The site on this target, a CopG-family DNA-binding protein from Maricaulaceae, poses a mixed chemical problem. One part is a strand, C28 to G32, whose small side chains offer a binder little to grip beyond the backbone. Beside it lies a helix with a greasy stretch around A45 and L48, and acids are scattered throughout: E11, D26, D33, E37, E44. A binder has to satisfy polar backbone, cover modest hydrophobic patches and live with a good deal of negative charge. The binder here is a nanobody, which meets its target mainly through three loops, CDR1, CDR2 and CDR3. Everything below, structures and binding outcomes alike, is a model's reasonable guess and not a laboratory measurement.

The target's sequence is: MTLHVYPAILEGDSDAGFSVYFPDLDGCVSAGDSASEAALNAQEALALHLEGLMEEGLSVPPASDLSAIKPAPDAPEAARLLVTAYLPDPSPLNQPERTHAE

The nanobody we start from is: QVQLQESGGGLVQAGGSLTLSCAVSGLNFAKFIMGWFRQAPGKEREFVAAIVKSPDYSYYTDSVKGRFTISRDNAKNTVFLQMNSLKPEDTAVYYCAAGKGVSLLLLLRPEGLDYWGQGTQVTVSS

Modelled complex:
């Protein structure tokens, strides 16, 4: 198991609901009724996104520093988060067609 | 009890326009990411468009970019898909879907979506 950590931005409030998105990971998002729920859902979304990139053989963008991420232009930031995901090691052993006849 | 109910489908000539609606009940609409998928006869269900609350961004499959617009009205618990410049290739059953955490908007499986509508038929005649 390898720990992956990416910075994320929390948006919203208790009336409108909360969302989390990852500036480094286009299309990786979550939502919830509370900041805590959105953050927990973001952990799941992060794991699915990274696993999907690895399964498709796509490059995994490196995580930015928390201070370096920039919020979307039209979306006020409510907080910044460091979101974690535990995944199986992304070792070469996870590659399809790892046989020496590749 | 969660329900997603599509409407607005029908028969339209190529080059025409339709607006699909998806009325959502039984969940806190604002906490869900909403999307549209479609399935043509004999084909797999494919991603069309999604809208995320934060940031307020929309994502589209390449074949519909510039022609389709997804939007949401949180006060009415409704998601819309404005379809312009329709082509016969757009003929399909269109499904509304909702999920809490997704990484499937551009790259991945629709299994990350928790709720699905029954679908509405769109037929584009040449």
């Amino acid at each position: 198991m390898t720990l992956h950590v990416y910075p994320a931005i929390l948006e919203g409030d208790s009336d409108a609901g909360f969302s989390v998105y990852f500036p480094d990971l286009d299309g990786c998002v979550s939502a919830g009724d509370s900041a805590s729920e959105a953050a927990l859902n973001a952990q799941e979304a992060l794991a699915l996104h990274l696993e999907g990139l690895m399964e498709e053989g796509l490059s995994v963008p490196p995580a930015s520093d928390l201070s370096a991420i920039k919020p979307a232009p039209d979306a006020p930031e409510a907080a910044r988060l460091l979101v974690t995901a535990y995944l199986p090691d992304p070792s070469p052993l996870n590659q399809p067609e790892r046989t020496h006849a590749e | 009890q969660v329900q997603l109910q599509e409407s607005g489908g029908g028969l339209v000539q190529a080059g025409g326009s339709l607006t699909l609606s998806c009325a959502v009940s039984g969940l806190n609409f604002a906490k869900f990411i909403m999307g549209w998928f479609r399935q043509a006869p004999g084909k797999e269900r494919e991603f069309v468009a999604a809208i995320v609350k934060s940031p307020d961004y929309s994502y589209y499959t390449d074949s519909v970019k510039g022609r389709f617009t997804i939007s949401r009205d949180n006060a009415k618990n409704t998601v819309f898909l404005q379809m312009n410049s329709l082509k016969p290739e757009d003929t399909a059953v269109y499904y509304c879907a909702a999920g809490k955490g997704v990484s499937l908007l551009l790259l991945l499986r629709p299994e990350g979506l928790d709720y699905w509508g029954q679908g509405t038929q769109v037929t584009v005649s040449s």

The model cannot place this starting nanobody on the target with any confidence, so its own contacts can't be described.

The first candidate combines K31I in CDR1 with R109W in CDR3. Carrying K31I and R109W, the binder is predicted to attach to the target with equal firmness. I31 now rests against the target's D33, while W109 finds no lasting partner. A greasy side chain gains little from an acid, which may be why nothing improves. The starting design remains the best design so far.

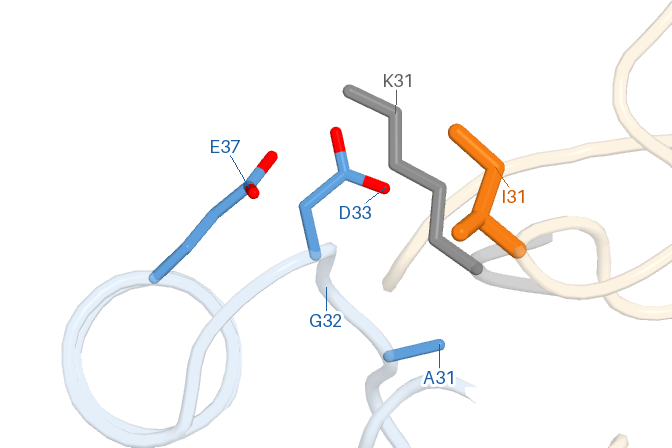
K31I in CDR1, with the target's A31, G32, D33 and E37; the old side chain is gray, the new one orange and the target's residues blue. Only one of the repeated predictions is pictured each time, with dashes for its possible hydrogen bonds; the text follows the consensus of the predictions, so the two can differ.

The next candidate makes two swaps to phenylalanine, I33F in CDR1 and L108F in CDR3. If this binder is edited by I33F and L108F, it is predicted to bind the target just as strongly. Both changes add aromatic bulk, but the model still can't settle on a placement, so there are no contacts to explain the result. The starting design stays in place.

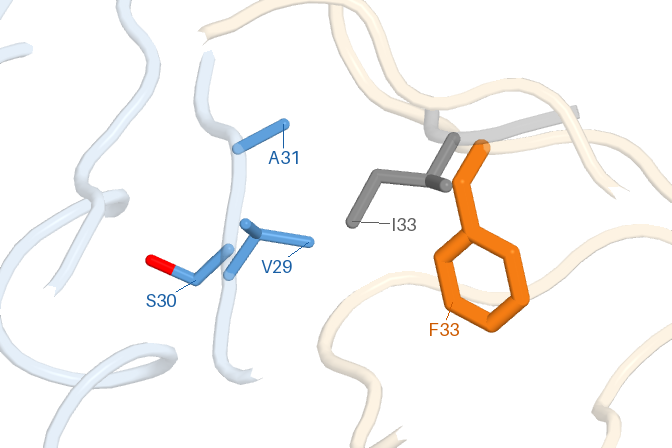
I33F in CDR1, with the target's V29, S30 and A31.

K53E, in CDR2, comes alone and turns a positive side chain into a negative one. The K53E variant shows unchanged predicted binding. E53 makes no lasting contact with the target, and with the old residue's position uncertain, the charge reversal can't be judged. The starting design is kept again.

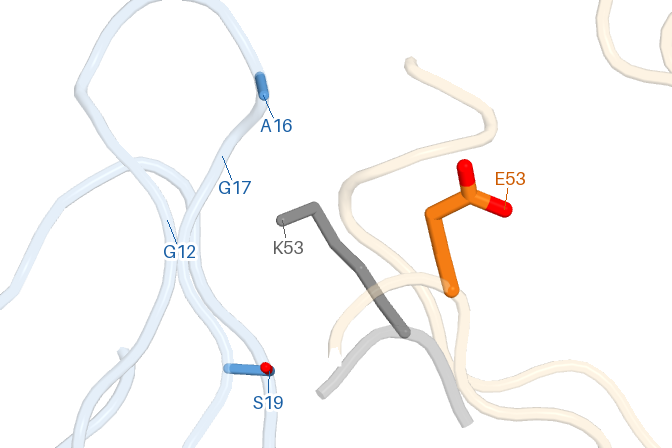
K53E in CDR2, with the target's G12, A16, G17 and S19.

The next candidate carries Y59F in CDR2 with K100R and V102I in CDR3. Against the target, these three changes make for a worse binder, by the model's estimate. All three are conservative: one hydroxyl lost, one positive charge kept in a different shape, one greasy side chain rearranged. None of these residues can be placed reliably before or after, so the drop has no visible cause. The starting design is still the one to build on.

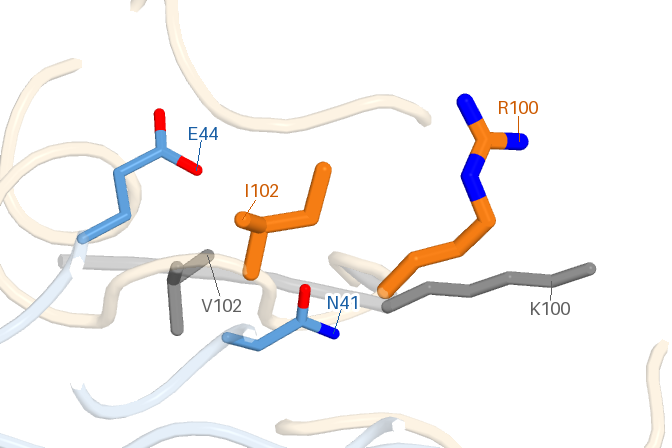
K100R and V102I in CDR3, with the old binder laid onto the new pose and the target's N41 and E44 shown.

K100R returns, now with K31G in CDR1 and P55Y in CDR2. If the binder is given these three changes, it will likely bind the target far better. The model now finds a placement. R100 forms a salt bridge with the target's D33 and E37, rests on N41, and its backbone hydrogen-bonds with the backbone of A31. G31 makes only light contact with A31, G32 and D33, and Y55 makes none that lasts. Opposite charges plausibly help R100 here, but the three changes came together and can't be credited separately. This candidate becomes the best design so far.

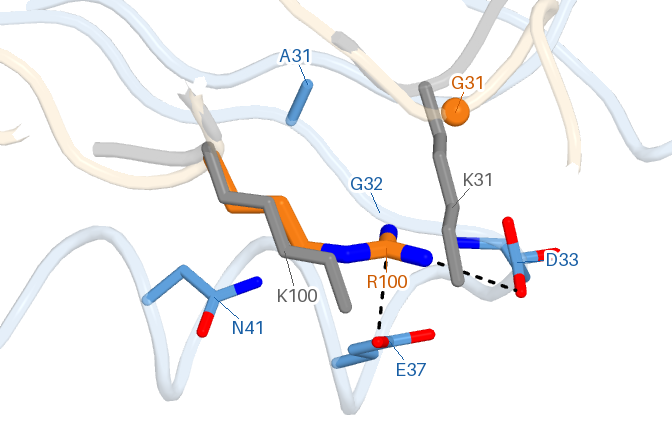
K31G in CDR1 and K100R in CDR3, with the target's A31, G32, D33, E37 and N41.

Next come Y57T in CDR2 and L104I in CDR3. Carrying Y57T and L104I, the binder is predicted to attach to the target less firmly. Y57 had lain against the target's Y21 and A72, and T57 holds on to neither. I104 keeps the backbone hydrogen bond with G27 but loses the side-chain contact there. S54 gains contact with E11 and L107 with G52, apparently without making up the loss. T57 is probably too small to replace the ring, though the share of each change is unknown. The best design so far is unchanged.

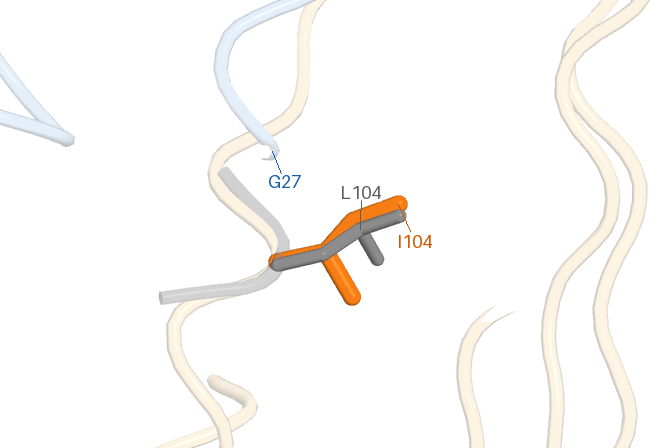
L104I in CDR3, with the target's G27.

G101S, in CDR3, is a single change. If this binder is edited by G101S, it is predicted to bind the target more strongly. G101 had only grazed V29, S30, N41, A45 and L48. S101 puts a side-chain hydrogen bond onto the backbone of N41 and sits against N41, E44 and A45. Some contacts from K53 and R100 disappear, so the new polar contact likely outweighs them. G101S is carried forward in the new best design so far.

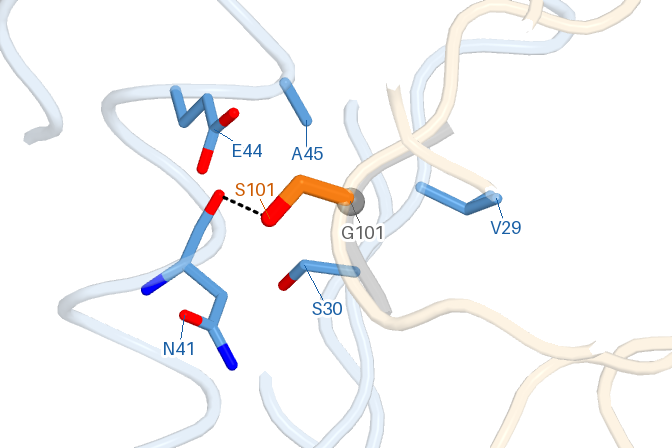
G101S in CDR3, with the target's V29, S30, N41, E44 and A45.

The following candidate rewrites three neighbours in CDR3: V102T, S103I and L104T. The variant with all three shows far poorer predicted binding. Beforehand, the backbones of V102 and L104 hydrogen-bond with those of V29 and G27, while S103 hydrogen-bonds to H49 and nestles against L48 and H49. Afterwards none of the three can be placed with confidence. I103 has no polar group to offer H49, which may contribute, but the changes aren't separable. The design with S101 stays the best so far.

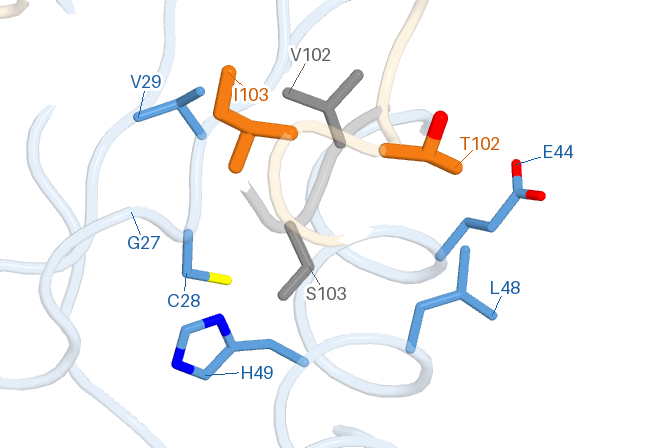
V102T and S103I in CDR3, with the target's G27, C28, V29, E44, L48 and H49.

Now S101A is paired with L104Y, both in CDR3. Against the target, S101A and L104Y make for a worse binder, according to the prediction. A101 still touches N41, E44 and A45 but has no hydroxyl to hydrogen-bond to the N41 backbone. Y104 keeps its backbone bond with G27 and gains contact with G27 and V29, while L106 loses its hold on L53. The missing hydrogen bond is a likely part of the cost, though L104Y may share the blame. The best design so far stands.

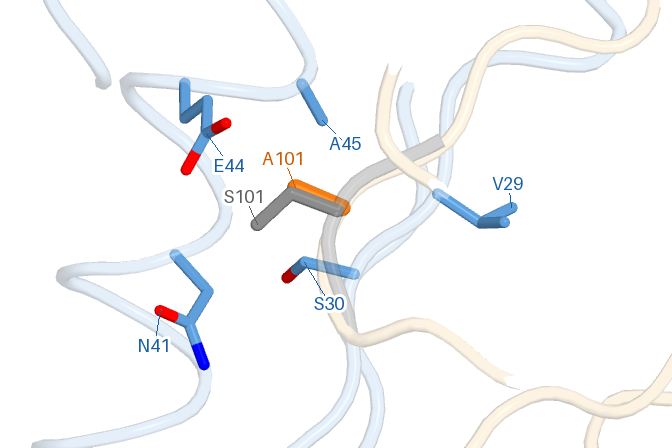
S101A in CDR3, with the target's V29, S30, N41, E44 and A45.

Y57T comes back with two new acids in CDR3, R100D and S101D. If the binder is given these three changes, it will likely bind the target far worse. R100 had bridged D33 and E37, S101 had bonded to the N41 backbone, and Y57 had rested on Y21. All three new residues lose any dependable placement. Putting an acid where R100 faced two target acids should be repulsive, though the candidate doesn't isolate that effect. Nothing is carried forward.

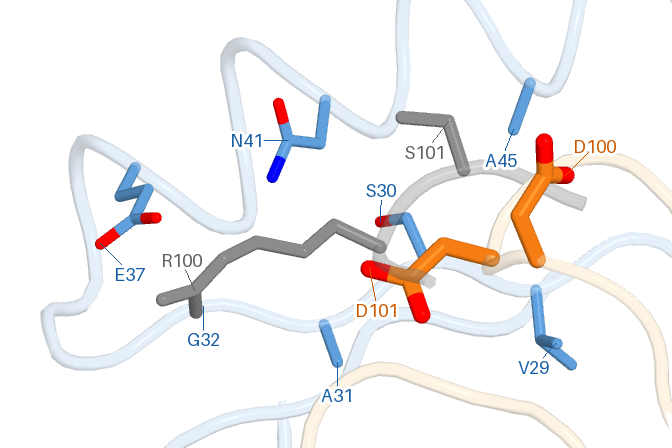
R100D and S101D in CDR3, with the target's V29, S30, A31, G32, E37, N41 and A45.

R100H and R109N, again in CDR3, remove two arginines. Carrying R100H and R109N, the binder is predicted to attach to the target much less firmly. H100 keeps the backbone bond with A31 and touches N41, but the salt bridge with D33 and E37 is gone. R109 had bridged E51 and E55, and N109 makes no lasting contact. Losing positive charge against four target acids is a reasonable explanation, with the split between the two positions unknown. The best design so far keeps both arginines.

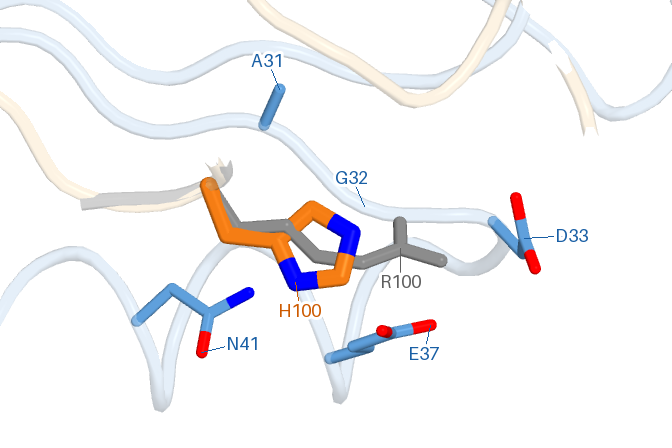
R100H in CDR3, with the target's A31, G32, D33, E37 and N41.

Y57M in CDR2 is joined by V102A in CDR3. If this binder is edited by Y57M and V102A, it is predicted to bind the target more strongly. M57 still covers Y21 and now reaches E11 as well. A102 keeps the backbone hydrogen bond with V29. Around them, R100 gains contact with N41 and L104 with V29, while S101 gives up some of its contact with N41. The long, greasy M57 may suit this patch, but the gain belongs to the pair. Both changes enter the new best design so far.

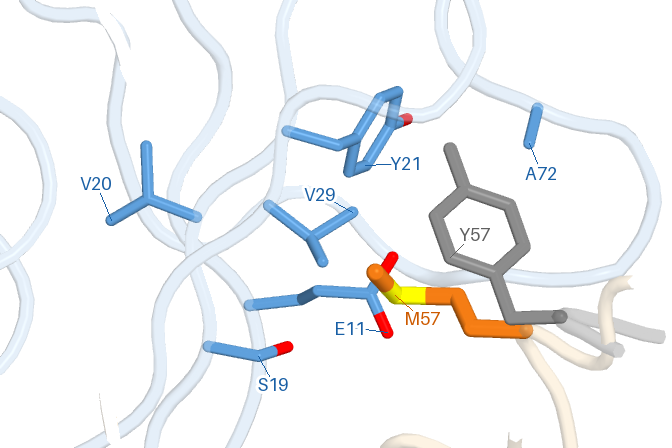
Y57M in CDR2, with the target's E11, S19, V20, Y21, V29 and A72.

This candidate touches all three loops: G31E in CDR1, D56E in CDR2 and L105K in CDR3. The variant with these changes shows poorer predicted binding. G31 had a backbone hydrogen bond with G32; E31 instead leans on G32 and D33, its negative charge close to D33 and E37. D56, already near the like-charged E11, becomes an E56 that only brushes D74. K105 gains a salt bridge with D26 but gives up contact with G27. N28 loses its hydrogen bond to D33, and R100 its salt bridge there. Repulsion at E31 is a plausible cause, not an isolated one. The previous best is retained.

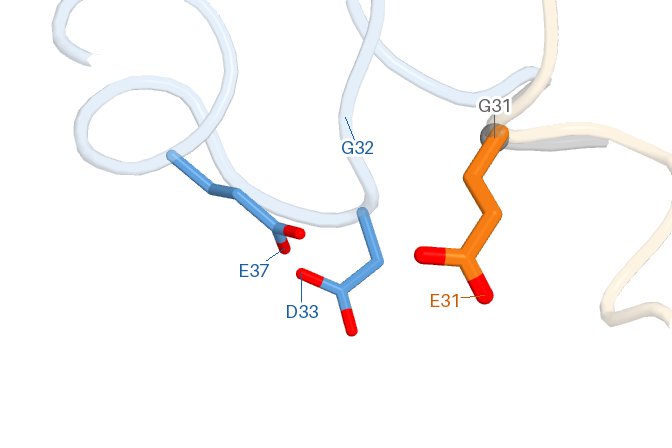
G31E in CDR1, with the target's G32, D33 and E37.

F32Y in CDR1, M57T in CDR2 and A102G in CDR3 are tried together. Against the target, they make for a far worse binder, the model predicts. Y32 grazes A31 just as F32 did, and G102 keeps the backbone bond with V29. The visible loss is at position 57, where T57 drops Y21 and only skims E11. That shorter side chain may matter, but these contacts alone don't apportion the damage. The best design so far remains as it was.

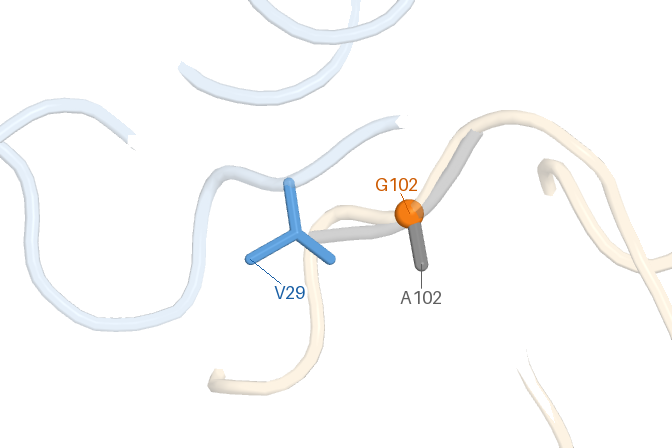
A102G in CDR3, with the target's V29.

A102G is then tested by itself. If the binder is given A102G, it will likely bind the target far worse. The recorded contact is the same before and after, a backbone hydrogen bond with V29, so the contacts don't explain the fall. Glycine is more flexible than alanine, and a looser loop is one possible reason. The result also shows that A102G alone is enough for a large predicted loss, leaving the parts played by F32Y and M57T open. A102 stays.

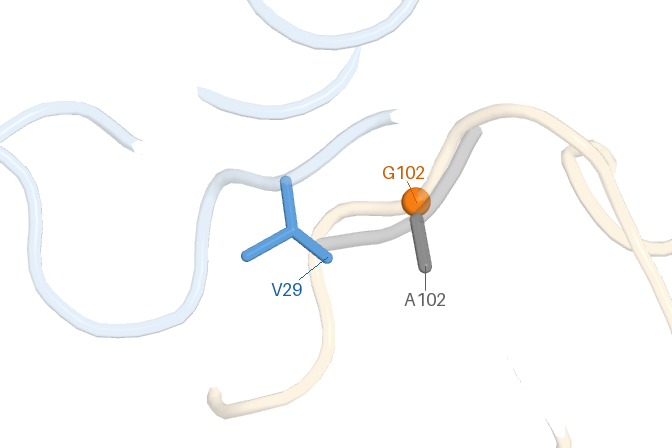
A102G in CDR3, with the target's V29.

The next candidate has F32Y in CDR1, V52S in CDR2 and L104I in CDR3. Carrying these three changes, the binder is predicted to attach to the target far less firmly. V52 had rested on V29, whereas S52 only skims S19 and S30. I104 keeps its backbone bond with G27 but loses V29. Y32 again changes little, and K53 picks up G17. Less greasy contact with V29 fits the drop, though no single change can be held responsible. The best design so far is kept.

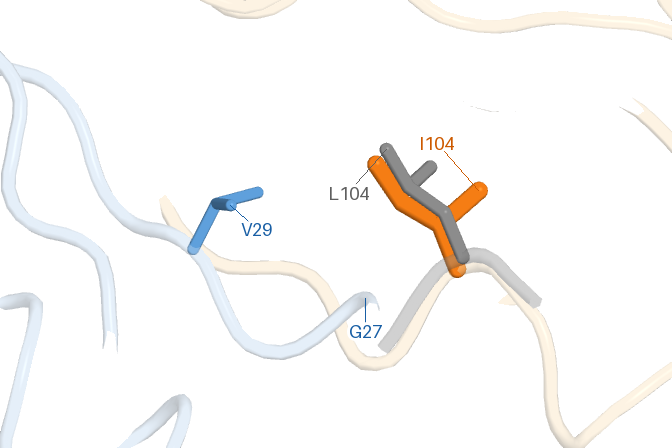
L104I in CDR3, with the target's G27 and V29.

Y59E, in CDR2, is a single change. If this binder is edited by Y59E, it is predicted to bind the target far less strongly. Y59 had lain across G27 and V29; E59 keeps no lasting contact, and M57 also loses Y21. A charged side chain is probably a poor stand-in for an aromatic ring against this patch. Y59 therefore stays.

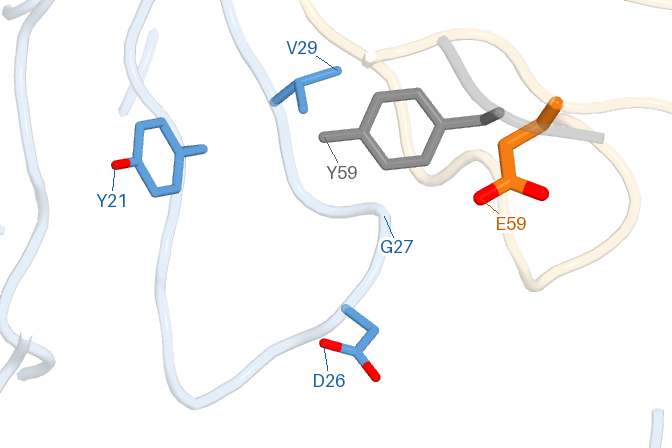
Y59E in CDR2, with the target's Y21, D26, G27 and V29.

The overall best is thus the candidate that brought in Y57M and V102A, on top of K31G, P55Y, K100R and G101S. The model places it confidently and predicts far better binding than for the starting nanobody.

The final sequence is: QVQLQESGGGLVQAGGSLTLSCAVSGLNFAGFIMGWFRQAPGKEREFVAAIVKSYDMSYYTDSVKGRFTISRDNAKNTVFLQMNSLKPEDTAVYYCAAGRSASLLLLLRPEGLDYWGQGTQVTVSS

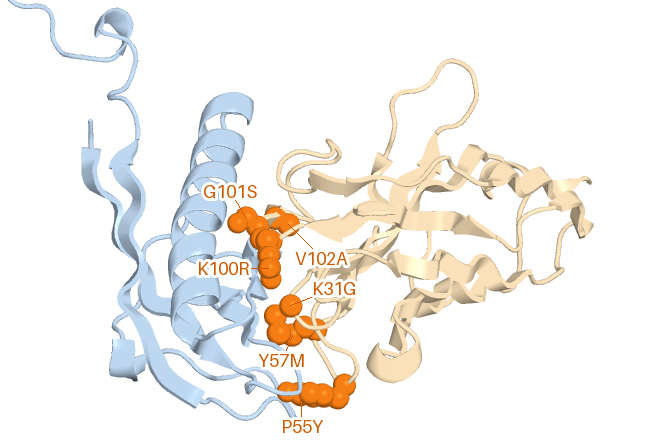
The whole final complex, with the target pale blue, the binder pale orange and the side chains that differ from the start as orange spheres.

What the predictions favor is a CDR3 that runs along the target's strand, with R100, A102 and L104 making backbone hydrogen bonds to A31, V29 and G27. Position 100 wants a positive side chain facing D33 and E37; the candidates with D or H there fare far worse, although each carried other changes, and K100R alone was never tested. Position 101 wants a small side chain that can hydrogen-bond to the N41 backbone: S beats G on its own, while A and D appear only in weaker, combined candidates. At 102, A looks best and G is clearly costly. S103 suits H49 and L48, and L104 is best left alone, since I, T and Y all came with losses, never in isolation.

In CDR2, Y59 should stay aromatic over G27 and V29, and V52 probably greasy against V29. Position 57 favors a large side chain over Y21, with M in the best design and T only in losing combinations. In CDR1, G31 fits closely beside G32, N28 hydrogen-bonds to D33, and I33 covers V29 to A31. Above all, avoid adding acids near D33 and E37, and be wary of shrinking the side chains that cover Y21 and V29. One blemish remains: D56 sits close to the like-charged E11, and a neutral residue there is untested.